Antibody variants against a HicA family toxin

The chemical problem at this site is to cover nonpolar side chains while satisfying the charged groups and loop backbone among them. The target is a bacterial HicA family toxin from a type II toxin-antitoxin system, and the binder is an antibody Fv. All structures and effects on binding here come from calculation, not experiment.

Target: MCLSRLIVGKYPSWNCRQLERRLKEIGCRLVRTSGGHRHYSNPFHPERLITFAWHPGDVPRGIIADIAEDLGVSRDEFYFKKF

Starting design: VH: EVQLVESGGGLVQPGGSLRLSCAASGFTYSIFIMNWVRQAPGKGLEWVGEIGGRIRRGTTHYAESVKGRFTISRDDSKNSLYLQMNSLKTEDTAVYYCARGRPKFSSGDYVSYFNGPWGQGTTVTVSS VL: DIVMTQTPLSLSVTPGQPASISCKSSQSLLNRKGNTYLNWVLQKPGQSPQRLIYEASNRASGVPDRFSGSGSGTDFTLKISRVEAEDVGVYYCMQSLKLHTFGQGTKLEIK

Predicted complex (target, then binder):
């Protein structure tokens, strides 16, 4: 239950575990870890990996925006759609 | 072995209707965008329309040439894609292909990025 | 809205020789990350289309390395370094930035 205006709002701050959870919901899986980075499969583009630095604290919003684009979805869809 | 198989083509009179199907197998159908592409006899490829997967809540987009007359739908429980064609015209005569796409968001628009494969096609002939 | 224009529309090539096909878009196909949403599709005689090149320069799985794509913005080129008999067919460029639009196609024949 939600209205469209209640869905539209400020994007949450996500840490790496929250980002990973969303990636797994979409169908990405961890392929490898190297150099402080984690690399996930992209089910829509299997020749390419989704890569981001794994650290405590929040993932920069620009990184999440880039990942959403690589998956072909908007930030609203990435953050707020259940998959 | 990703596979797409179209069916439902045939002969229909102008003004008539026809429903095409595309059966999908070998992949997680529900997350992919699906497309219809057609090819009139002796002519090039023309994109007809798309339907989004679960992430995009099945949002559809259509070429101007078919908007208002054609409707794309999908049934994820049956791994099936449909094209309902109404008010058919002779220029709709073509081989119709379904093709898998992946979700894409760019410049505020929702589009598919063709990801392969394509089906073998089904032929629609609109003639008196 | 984006128009895709291919040249030439027909090409006859001696086996072993190179071939080059041009594709021009009416608008830039770059996104903000610098990715280019231009594809090349091949339709061999009697077959359904197949993906050849994606994002201007990346070969799809199983495509021989004699095929290469280049270009950015509005001007794109598909090159075949040494044409073989199995390369006959119609080559289409297609934009995927704003819906989808195919070029007119280029028919490749062997001399």
């Amino acid at each position: 239950m939600c209205l469209s205006r209640l869905i539209v709002g400020k994007y949450p701050s996500w840490n790496c575990r929250q980002l990973e959870r969303r990636l797994k919901e979409i169908g990405c899986r961890l392929v490898r870890t190297s150099g402080g980075h984690r690399h996930y499969s992209n089910p829509f583009h299997p020749e390419r990996l989704i890569t981001f630095a794994w650290h405590p604290g929040d993932v920069p919003r620009g990184i999440i925006a880039d990942i959403a684009e690589d998956l072909g979805v908007s930030r609203d869809e990435f953050y707020f759609k259940k998959f | 072995e990703v596979q797409l198989v179209e069916s439902g083509g045939g002969l229909v009179q102008p003004g008539g209707s026809l429903r095409l199907s595309c059966a999908a197998s070998g992949f997680t159908y529900s997350i992919f965008i699906m497309n219809w592409v057609r090819q009139a006899p002796g002519k090039g490829l023309e994109w007809v329309g798309e339907i989004g997967g679960r992430i995009r809540r099945g949002t559809t987009h259509y070429a101007e040439s078919v908007k208002g007359r054609f409707t794309i739908s999908r049934d994820d429980s049956k791994n099936s894609l449909y094209l309902q064609m109404n008010s058919l015209k002779t220029e709709d005569t073509a081989v119709y292909y379904c093709a898998r796409g992946r979700p894409k968001f760019s410049s505020g628009d929702y589009v598919s990025y063709f990801n392969g494969p394509w089906g073998q096609g089904t032929t629609v002939t609109v003639s008196s | 809205d984006i128009v895709m224009t291919q040249t030439p529309l027909s090409l006859s090539v001696t086996p072993g020789q190179p071939a080059s096909i041009s594709c021009k878009s009416s608008q830039s196909l770059l996104n903000r990350k610098g990715n280019t949403y231009l594809n090349w599709v091949l339709q061999k005689p009697g077959q359904s289309p197949q993906r050849l090149i994606y994002e201007a320069s990346n070969r799809a799985s199983g495509v021989p390395d004699r095929f290469s794509g280049s270009g950015s913005g509005t001007d794109f080129t598909l090159k075949i370094s040494r044409v073989e008999a199995e390369d006959v067919g119609v080559y289409y460029c297609m934009q995927s930035l704003k819906l989808h639009t195919f070029g007119q196609g280029t028919k490749l024949e062997i001399k």

Binder residues are labelled heavy or light and numbered sequentially along each chain. Each variant is made from and compared with the template, the best design so far.

What happens with heavy R57G, which removes a CDR-H2 arginine lying against target K81?

Result: Predicted binding is about the same, and the template stays. The glycine has no steady partner, heavy I55 loses target F44, and heavy K104 loses its backbone hydrogen bond to target G72. Removing a positive charge beside a lysine may offset these losses.

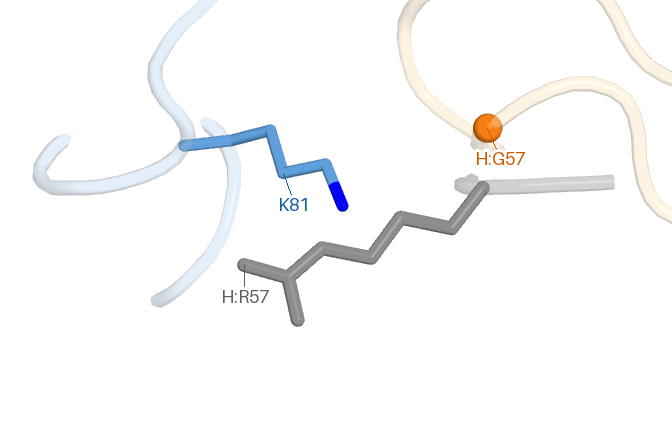
Heavy R57G is shown beside target K81, with the old side chain gray, the new residue orange and the target blue. Throughout, dashed lines are the polar contacts of just the one model drawn; the description keeps to bonds found in a majority of the models.

How does heavy R54K/F105R with light N58H fare? Heavy R54 rests on target F83, heavy F105 touches target V73 and S74 and bonds backbone to backbone with G72, and light N58 has no steady contact.

Result: The variant is predicted to bind worse and cannot be placed reliably. Trading an aromatic ring for a charge may hurt, but no mutation is isolated.

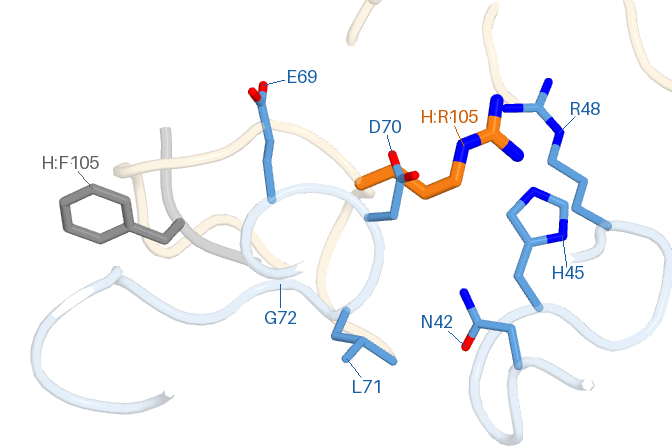
Heavy F105R is overlaid on the template's pose near target E69, D70 and G72.

What about heavy I55W/K104T with light N31R? Heavy I55 sits among target I26, F44, V73, E77 and F83, heavy K104 pairs with the target G72 backbone, and light N31 has no regular partner.

Result: The calculation disfavors the combination and leaves its position uncertain. Tryptophan may be too bulky here, though the other mutations could contribute.

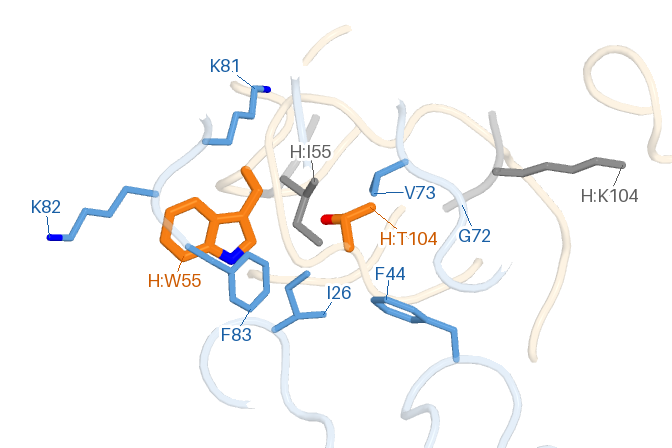
Heavy I55W/K104T is overlaid on the template's pose near target I26, F44, G72 and F83.

What does heavy P103M do, replacing a CDR-H3 proline that touches target F44?

Result: It is expected to reduce affinity, and no dependable pose emerges. Methionine is also nonpolar, so proline's compact shape or its restraint of the backbone probably matters.

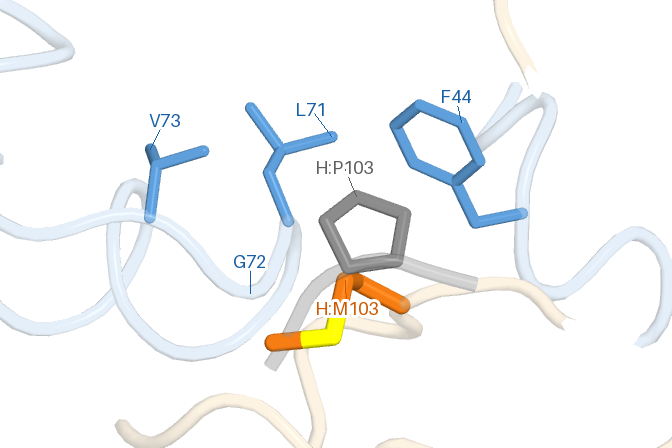
Heavy P103M is overlaid on the template's pose near target F44, L71 and V73.

What comes of heavy R54Y/R57D with light N31R? The two CDR-H2 arginines touch target F83 and K81 respectively, while the asparagine lacks a steady partner.

Result: Predicted binding is worse, and the arrangement is unresolved. Tyrosine beside phenylalanine and aspartate beside lysine look compatible, so the cause is unclear.

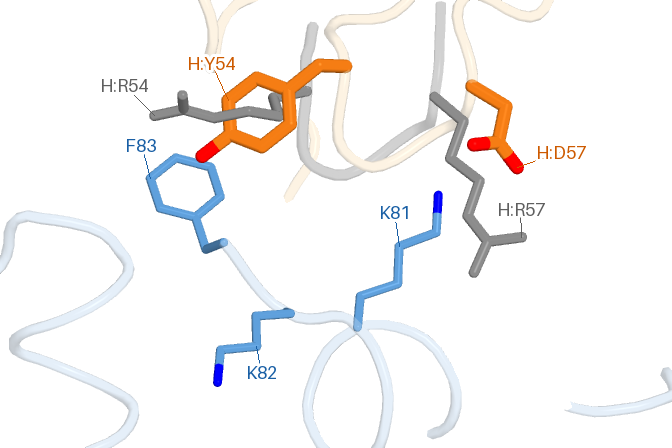
Heavy R54Y/R57D is overlaid on the template's pose near target K81, K82 and F83.

How does light K33Y compare, given that this CDR-L1 lysine only grazes target E69?

Result: It comes out behind in the prediction, with no trustworthy contacts to inspect. A loose attraction between lysine and glutamate may be lost.

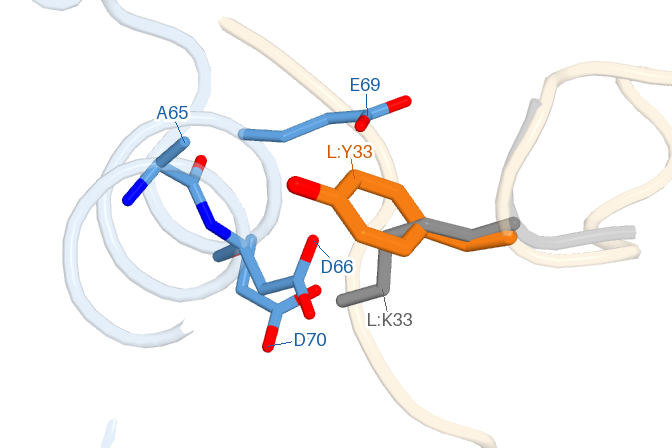
Light K33Y is overlaid on the template's pose near target D66, E69 and D70.

And light N31F, in the same loop, where the asparagine makes no steady contact?

Result: This variant is predicted to bind worse, and its placement is unclear. The contacts do not explain why.

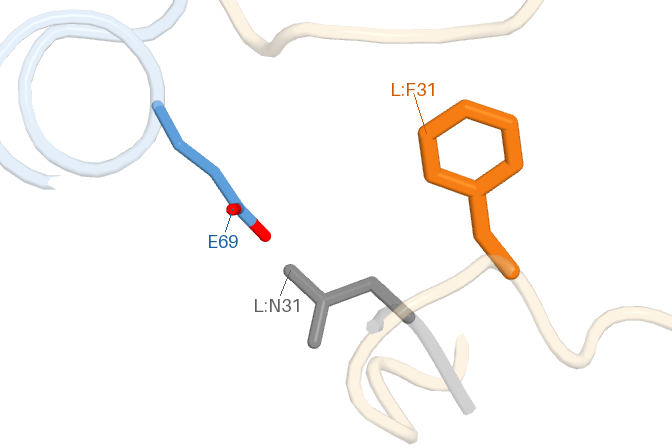
Light N31F is shown with target E69.

What follows from heavy P103H with light Y54R/E55Q? The proline lies against target F44, while light Y54 in the framework and light E55 in CDR-L2 have no steady partners.

Result: The set is disfavored by the calculation, which finds no reliable arrangement. Losing the proline is a plausible cause, but the light mutations may share responsibility.

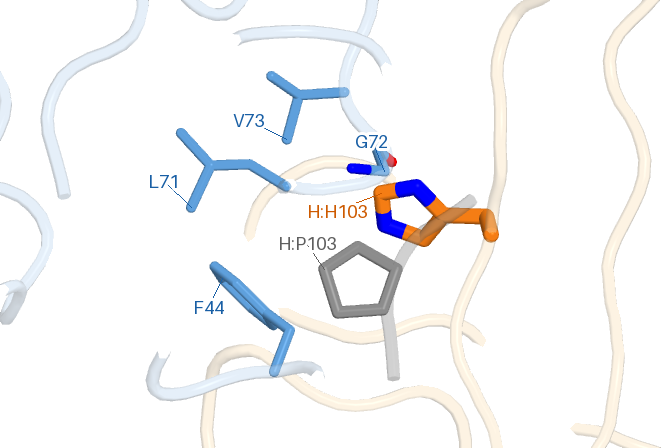
Heavy P103H is shown with target F44, L71, G72 and V73.

How does heavy F105Y/D109S/Y113Q fare? Of these CDR-H3 residues, only the phenylalanine steadily touches the target, at G72, V73 and S74.

Result: The variant is predicted to bind far better and becomes the template. Heavy Y105 keeps the same backbone bond and packing, and the other two positions still lack steady partners, so their contacts do not explain the gain. The new hydroxyl, the lost negative charge or altered loop shape might each contribute.

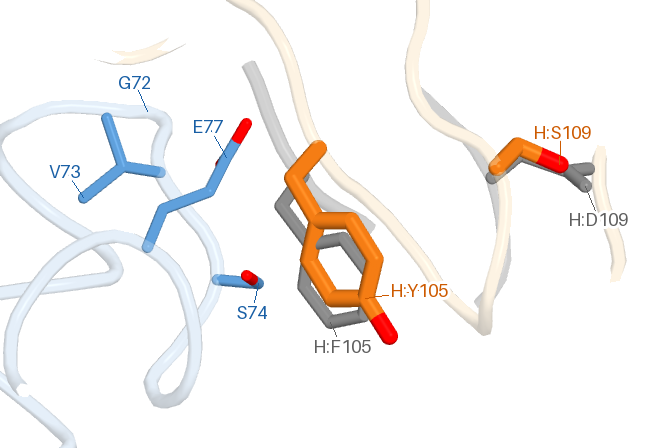
Heavy F105Y/D109S is shown with target G72, V73, S74 and E77.

What does heavy I31V do, shortening a CDR-H1 side chain that rests against target I26, P43 and F44?

Result: It comes out far behind in the prediction, without a dependable pose. Valine lacks just one methylene, suggesting that this nonpolar patch needs isoleucine's reach.

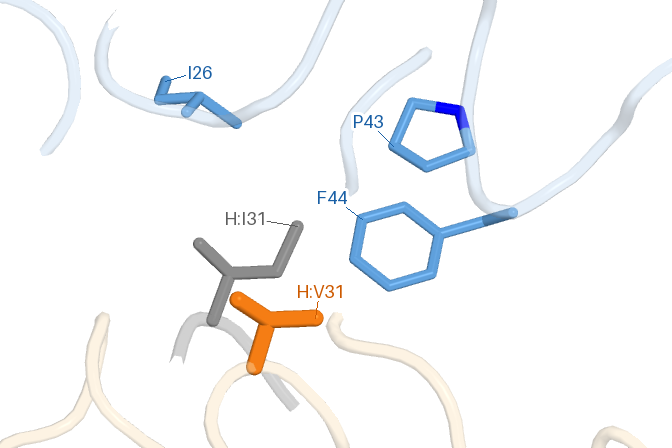
Heavy I31V is shown with target I26, P43 and F44.

How does heavy R57G behave in the present template, where the arginine has no steady contact?

Result: It is expected to enhance affinity and is carried forward. The glycine brushes target K81, and heavy R54 loses a hydrogen bond to the target E25 backbone. Reduced repulsion or a freer loop may help, and the earlier neutral outcome suggests that the benefit depends on the surrounding sequence.

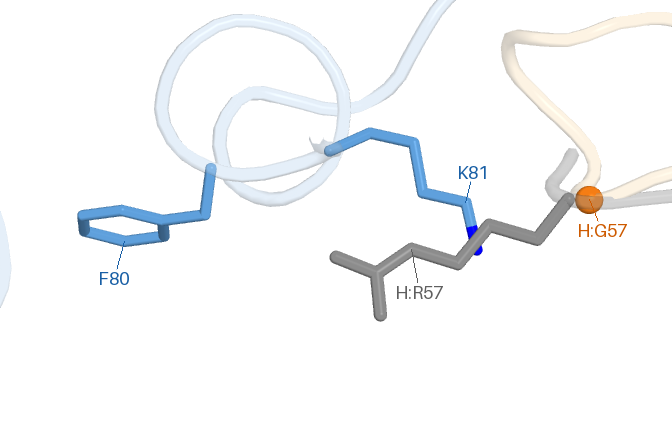
Heavy R57G is shown with target F80 and K81.

What about heavy R56K/Y105L/Y110R? Heavy R56 forms a salt bridge with target E77, heavy Y105 lies along target G72, V73 and S74, and heavy Y110 hydrogen bonds to target S74 and touches E77.

Result: The calculation strongly disfavors this variant and cannot place it with confidence. The three mutations probably disturb the network around target S74 and E77, though their effects cannot be separated.

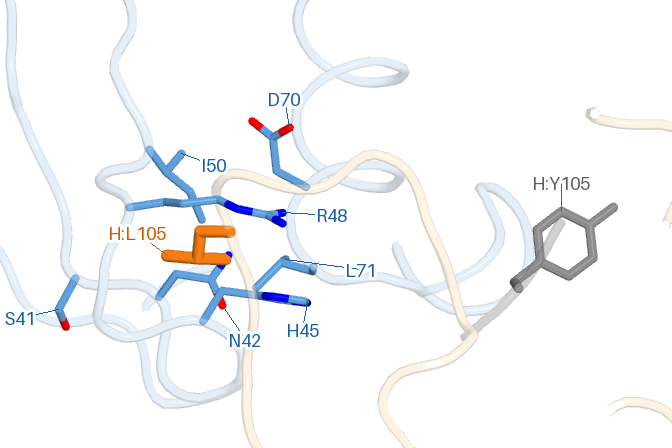
Heavy Y105L is overlaid on the template's pose near target H45, D70 and L71.

How does heavy P103L compare, now that the proline touches target F44, G72 and V73?

Result: Predicted binding is far worse, and the pose is uncertain. As with methionine, a larger nonpolar side chain seems unable to replace the rigid ring.

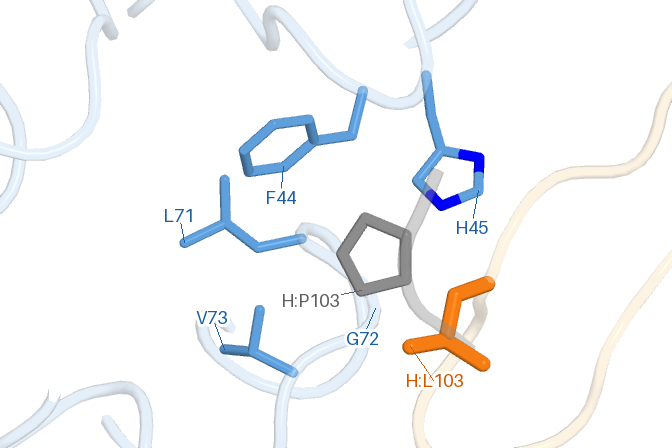
Heavy P103L is shown with target F44, H45, G72 and V73.

What happens with heavy G57Y, where the glycine just grazes target K81?

Result: It comes out behind in the prediction. The tyrosine only skims target F80 and K81, perhaps too little to repay the loss of glycine's flexibility.

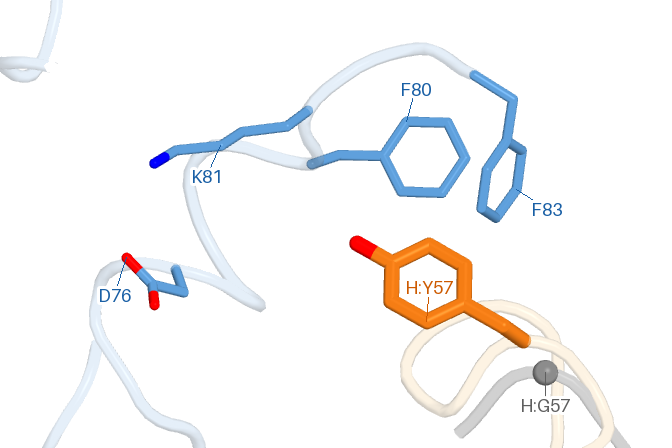
Heavy G57Y is shown with target D76, F80, K81 and F83.

What follows from heavy G57K/R102V/Y105L? The glycine brushes target K81, the arginine touches target F44 and H45 and hydrogen bonds to both, and the tyrosine lies along target G72, V73 and S74.

Result: The variant is expected to reduce affinity sharply. Heavy V102 keeps only packing against target F44, heavy K57 grazes target K81 and K82, and heavy L105 retains its backbone bond while touching target E69, G72 and S74. Target I26 passes from heavy I31 to heavy I55, which loses target F44. The missing hydrogen bonds and neighboring positive charges are plausible causes, but neither is isolated.

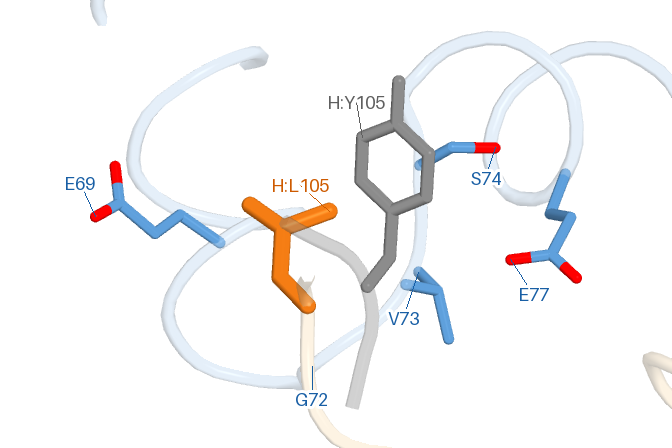
Heavy Y105L is shown with target E69, G72, V73 and S74.

The best design carries heavy R57G/F105Y/D109S/Y113Q and is predicted to bind far better than the start, with a confidently modelled interface.

Final design: VH: EVQLVESGGGLVQPGGSLRLSCAASGFTYSIFIMNWVRQAPGKGLEWVGEIGGRIRGGTTHYAESVKGRFTISRDDSKNSLYLQMNSLKTEDTAVYYCARGRPKYSSGSYVSQFNGPWGQGTTVTVSS VL: DIVMTQTPLSLSVTPGQPASISCKSSQSLLNRKGNTYLNWVLQKPGQSPQRLIYEASNRASGVPDRFSGSGSGTDFTLKISRVEAEDVGVYYCMQSLKLHTFGQGTKLEIK

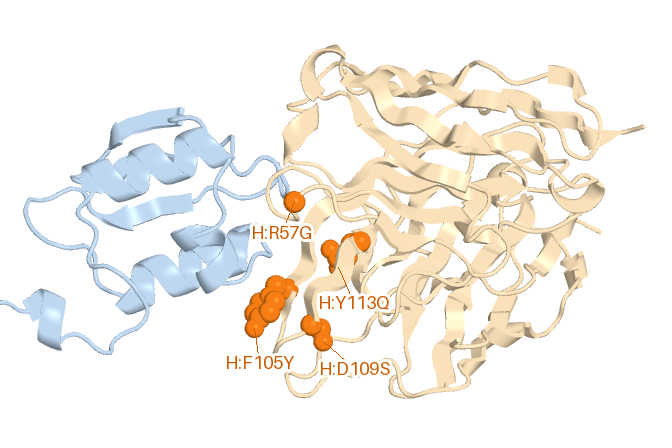
The final complex shows the target in pale blue and the binder in pale orange, with side chains that differ from the start as orange spheres.

The predictions favor an interface carried by the heavy chain. Heavy I31, F32, I55 and P103 supply nonpolar packing around target F44, while heavy R54 covers target F83. Heavy R102 hydrogen bonds to target H45 and the F44 backbone, heavy R56 pairs with target E77, and heavy Y110 bonds to target S74. The backbones of heavy K104 and Y105 hold target G72.

They also favor aromatic heavy Y105 together with neutral, polar S109 and Q113, and in that setting glycine at heavy 57. They disfavor shortening heavy I31, replacing heavy P103, adding aromatic rings at light 31 or 33, and combinations that disturb the polar contacts of heavy R56, R102 or Y110.